Point mutations in a minibinder against an Acrasis kona Bet v1-like protein

A loop-borne tryptophan, with its broad indole ring, was the most distinctive residue of the site studied on the Bet v1-like lipid binding protein of Acrasis kona. The site also took in a tyrosine-phenylalanine pair on another loop and a largely nonpolar stretch of helix.

Target sequence: MTESNRQKYELIIDGGYQKLKDLDAEKTDKWTFVCEEGGCTVHQRAVEGSPTYMWRGSAKVKGATVKQWRELLSATSVDVKLRNIFDPDNRGFKLVHEFDGDNFAIAHTKYTANSYFVSDRDFLFVRAVRTHWSDQEGICFIGTSLNEADFADDPIVKNNQPNGVVRAHIDFFGWIVKPSEEGIEIVYYNHAQPGGWIPTAVYNALSKTQALSPLKYKQYLEK

Starting binder sequence: GKLSENYSPDSPEYKEELFRQSVEAFVRTFIEKVIGNKKYSEKETKKLLKKFAKKHKEGLYAFLARFGVYIDDEELFKKHLKEALKQLSQ

All structures and binding outcomes reported here came from computation, and none was measured. The binder had 90 residues, so higher numbers always denote the target, and lower ones denote the binder unless stated otherwise. At the start, binder helix 1 lay across target W197, P199 and A201 and reached Y116 and F117, while helix 2 met the A113 to F117 loop and the target helix. Each mutant was built on and compared with the template, the best design up to that point.

1. Introducing F26M+H56Y into the binder left its predicted affinity about the same. M26 in helix 1 still touched target F117, and Y56 in helix 2 lay against Y116 and F117 as the histidine had. The pair seemed tolerated, although opposing effects could have cancelled, and neither mutation was kept.

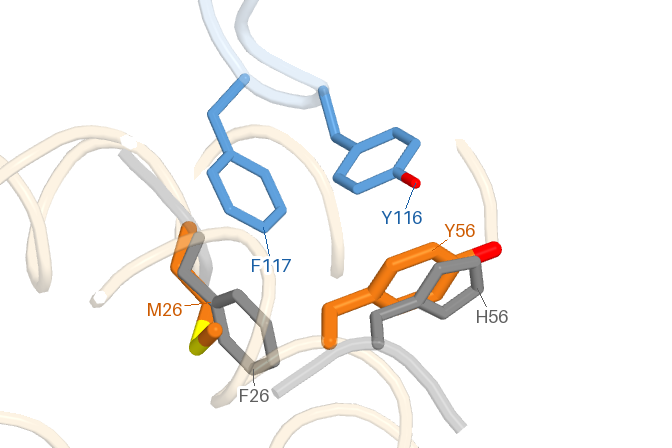
F26M+H56Y beside target Y116 and F117, with old side chains in gray, new ones in orange and target residues in blue. Here and below, any dashes link polar atoms that lie close in one sampled model; the text goes by what most predictions agree on, which may be fewer bonds.

2. Owing to H56K, the modelled complex weakened. The histidine had rested on target Y116 and F117, whereas the lysine mutant could not be placed reliably and was dropped. A flexible, charged chain was probably a poor substitute for a ring beside these aromatics.

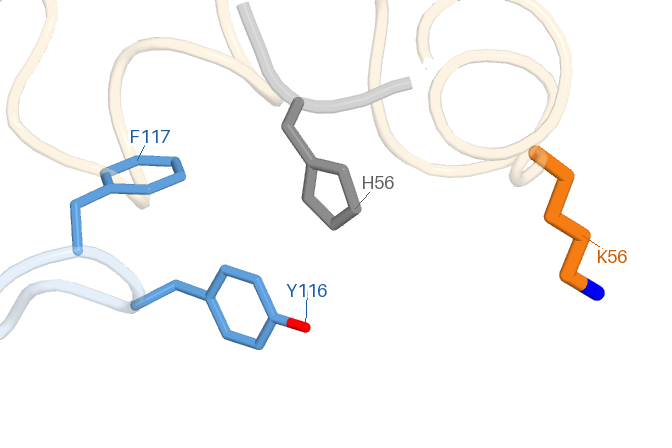
H56K overlaid on the template's pose, with target Y116 and F117.

3. F63H amounted to a predicted setback. F63 in helix 2 had bridged target S115 in the loop and V202 in the helix, and no dependable binding geometry emerged with histidine. The smaller, more polar ring presumably suited this junction less well, and F63 was retained.

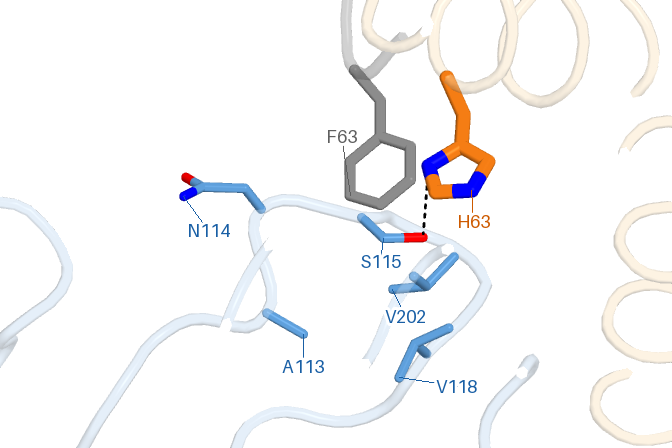
F63H among target A113, N114, S115, V118 and V202.

4. The F52I mutant was expected to bind more loosely than the template. The helix 2 phenylalanine had contacted target Y116 and F117, but the mutant's position on the target was uncertain. Branched isoleucine may have lacked the reach and flat face of the ring, and it was not adopted.

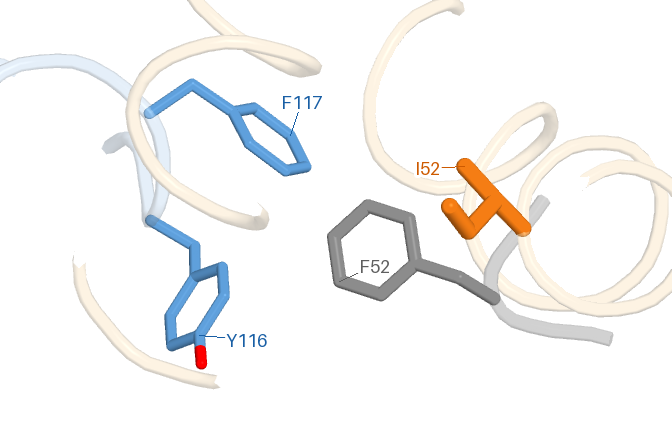
F52I superimposed on the template's pose, near target Y116 and F117.

5. Introducing A25L greatly raised the binder's computed affinity. Alanine in helix 1 had reached only target P199, whereas leucine also met F117 and W197. It probably filled a nonpolar gap between the two target loops, and the gain came despite the loss of a salt bridge from binder R66 to target D89. This mutant became the template.

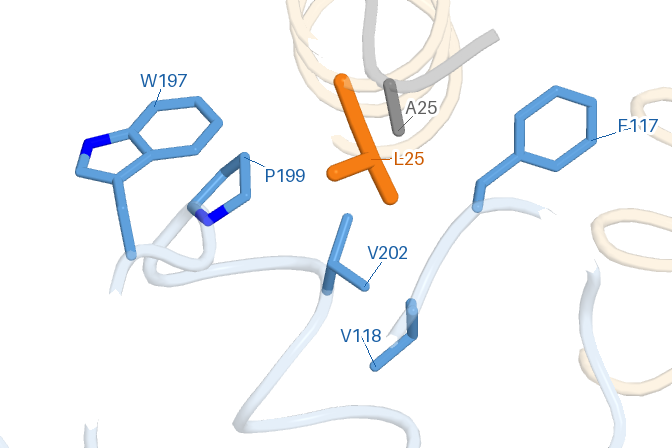
A25L with target F117, V118, W197, P199 and V202.

6. With Q21R, the complex was predicted to weaken. Glutamine in helix 1 had lain against target P199 and A201 and hydrogen-bonded to the A201 backbone. Arginine kept only the P199 contact, and binder E24 lost touch with W197. The neutral amide likely fitted the exposed backbone at the start of the target helix better than a long cation, and Q21 stayed.

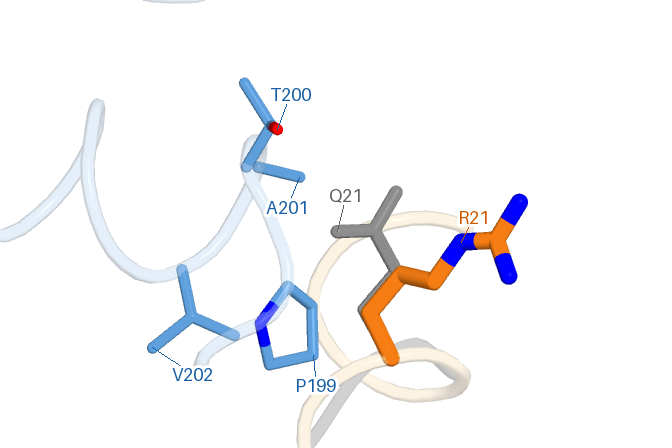
Q21R next to target P199, T200, A201 and V202.

7. N6V was a roughly neutral change in the prediction. Neither residue made a lasting target contact from this binder loop, which may explain the indifference. The contact between binder E24 and W197 disappeared without evident cost, and the template was unchanged.

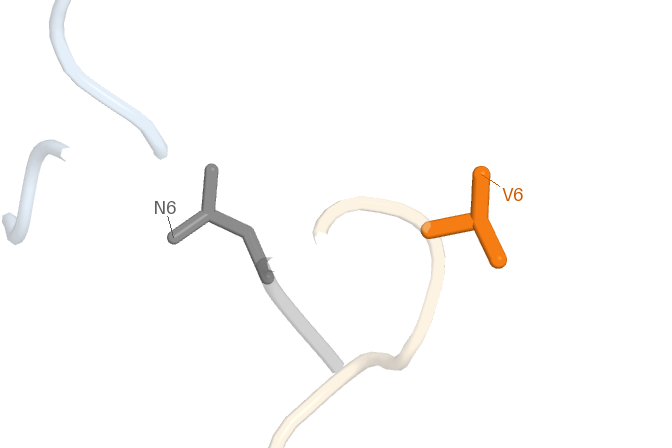
N6V with the old binder laid onto the new pose and no target residue near enough to draw.

8. The K2I+F52D mutant was computed to bind far more loosely than the template and was discarded. K2, in a loop, had made no persistent contact, F52 had leaned on target Y116, and the mutant gave no trustworthy pose. A carboxylate in place of the interface ring was the likelier cause, although the mutations were not separated.

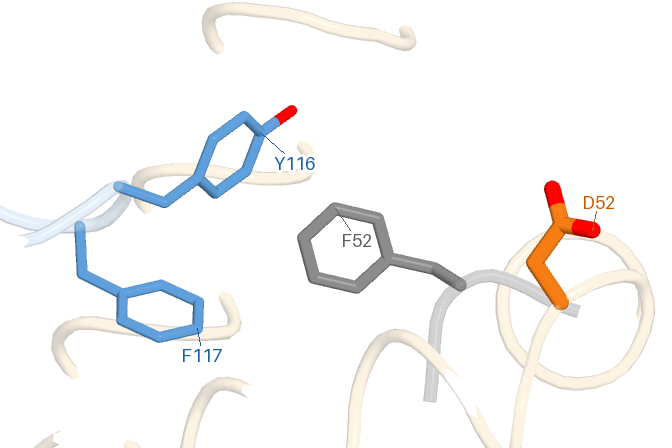
F52D overlaid on the template's pose, beside target Y116 and F117.

9. Introducing R66F sharply lowered predicted affinity. Arginine in helix 2 had hydrogen-bonded to the backbone of target A113 and N114, while phenylalanine found no stable contact, and binder F63 lost L206. This loop edge apparently called for a hydrogen-bond donor, which a phenyl ring could not supply. R66 was kept.

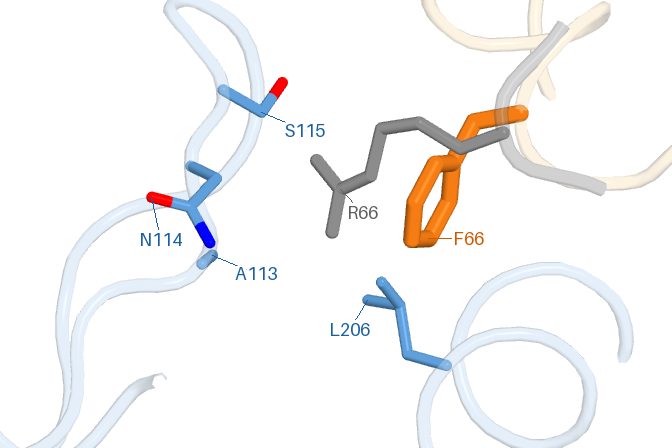
R66F with target A113, N114, S115 and L206.

10. Owing to F67K, the modelled complex weakened greatly. F67 in helix 2 had covered target A205 and L206, but lysine touched only L206. Binder F63 also lost V202, although F52 gained F117. Placing a charge on this nonpolar helix face was probably costly, and the mutation was rejected.

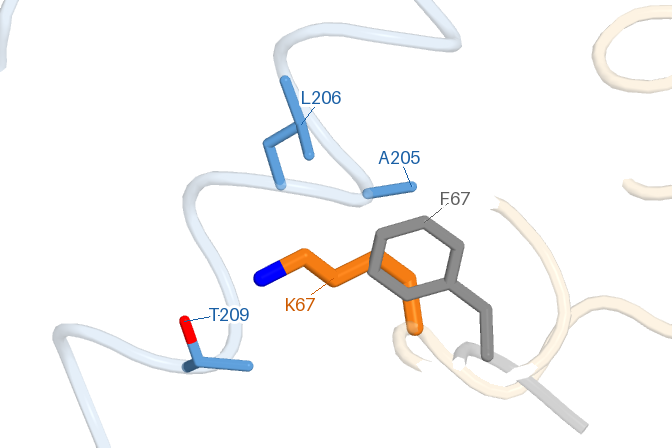
F67K facing target A205, L206 and T209.

11. F26V came out as a predicted setback and was not carried forward. Both residues touched target F117, so the contacts alone did not explain the result. Valine's smaller surface or its low helix propensity may have contributed.

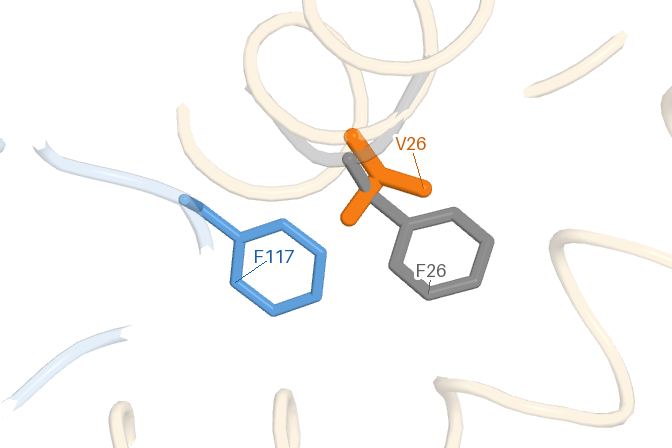
F26V beside target F117.

12. The R28W mutant was expected to bind more tightly than the template, and replaced it. Tryptophan in helix 1 lay against target W197, as arginine had, while binder E24 lost its contact there. Pairing a ring with the target indole plausibly gave better packing than the flexible, charged chain.

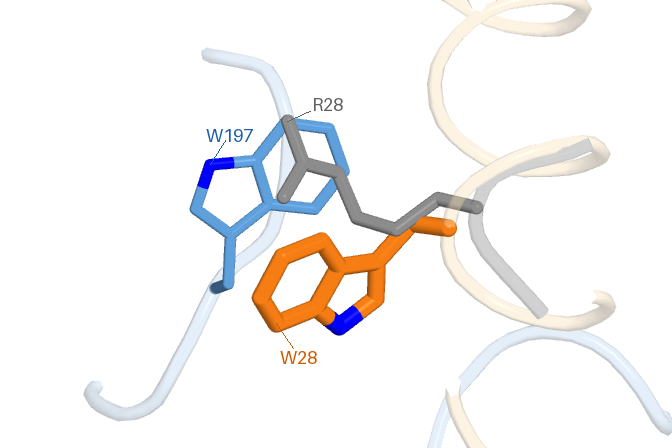
R28W next to target W197.

13. Introducing F26M alone lowered the computed affinity. Methionine preserved the contact with target F117 and binder E24 regained W197, leaving no clear cause among the contacts. A ring may have been preferable at position 26, with H56Y or the earlier template masking that preference in mutant 1. F26 remained.

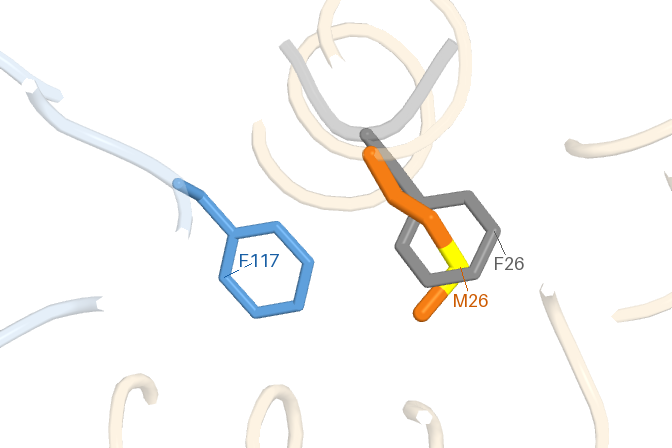
F26M alongside target F117.

14. With E5I+L25M, the predicted complex weakened, and neither mutation was kept. Loop position 5 only grazed target Y53 before and after. L25 had touched F117 and P199 in this template, and methionine added V118, W197 and V202. Wider contact thus did not ensure a better design; methionine's flexibility may have carried a cost, but an effect of E5I could not be excluded.

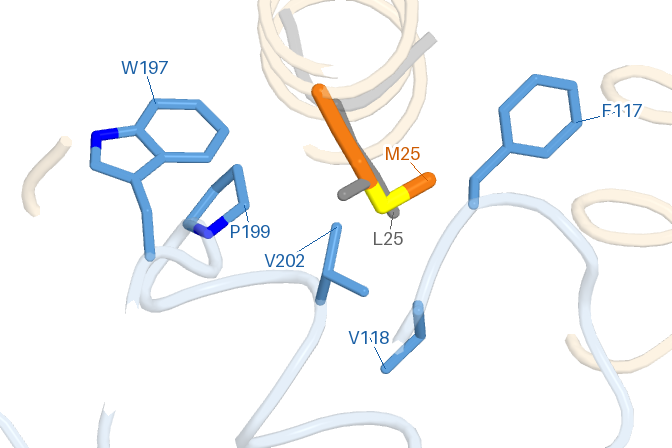
L25M among target F117, V118, W197, P199 and V202.

15. W28H+E42K was a predicted improvement and became the template. Histidine kept a ring against target W197, position 42 in helix 2 had no consistent target contact in either form, and binder T29 lost a hydrogen bond to the F117 backbone. These contacts did not account for the gain, which could not be assigned to either mutation alone.

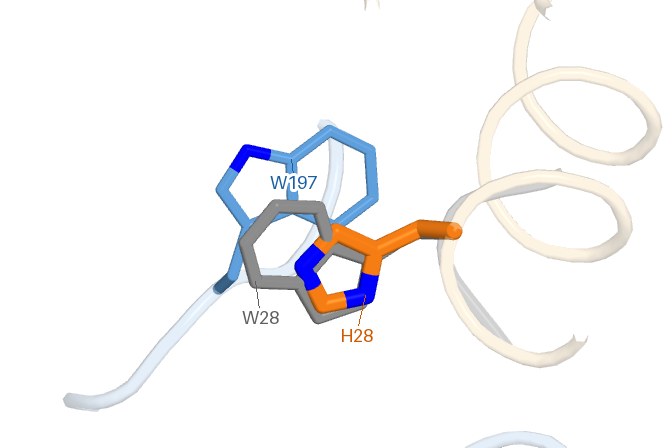
W28H beside target W197.

16. The H56L mutant was modelled as binding far more loosely than the template and was set aside. Leucine held target Y116 but lost F117, and a new hydrogen bond from binder K33 to the Y116 backbone did not compensate. Together with the tyrosine and lysine mutants, this suggested that position 56 needed a ring able to meet both aromatics.

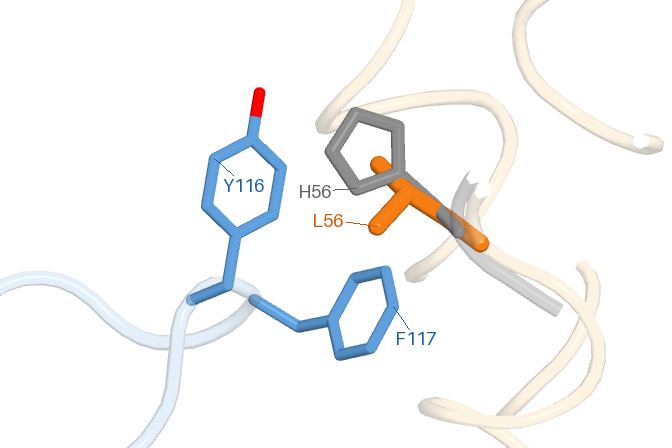
H56L with target Y116 and F117.

The best design overall was mutant 15, which carried A25L+R28H+E42K relative to the start. It was predicted to bind far better than the starting binder, with a confidently modelled interface.

Final binder sequence: GKLSENYSPDSPEYKEELFRQSVELFVHTFIEKVIGNKKYSKKETKKLLKKFAKKHKEGLYAFLARFGVYIDDEELFKKHLKEALKQLSQ

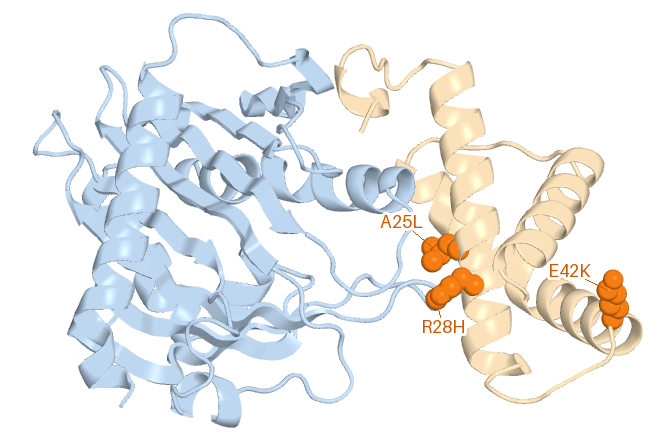
The final complex, with the target in pale blue, the binder in pale orange and side chains that differ from the start as orange spheres.

Overall, the predictions favored a binder that covered the target's aromatic loops and nonpolar helix with rings and hydrophobic side chains. The largest gain came from leucine at position 25, set among F117, W197 and P199. Around Y116 and F117, they favored phenylalanine at 26 and 52 and a ring such as histidine at 56, and against the target helix, phenylalanine at 63 and 67. Opposite W197, they preferred a ring at 28, either tryptophan or, in combination with K42, histidine. Glutamine at 21 and arginine at 66 supplied polar anchors to the target backbone. The predictions argued against giving up those hydrogen bonds, placing charges at 52, 56 or 67, making 63 more polar, or exchanging interface rings for aliphatic chains.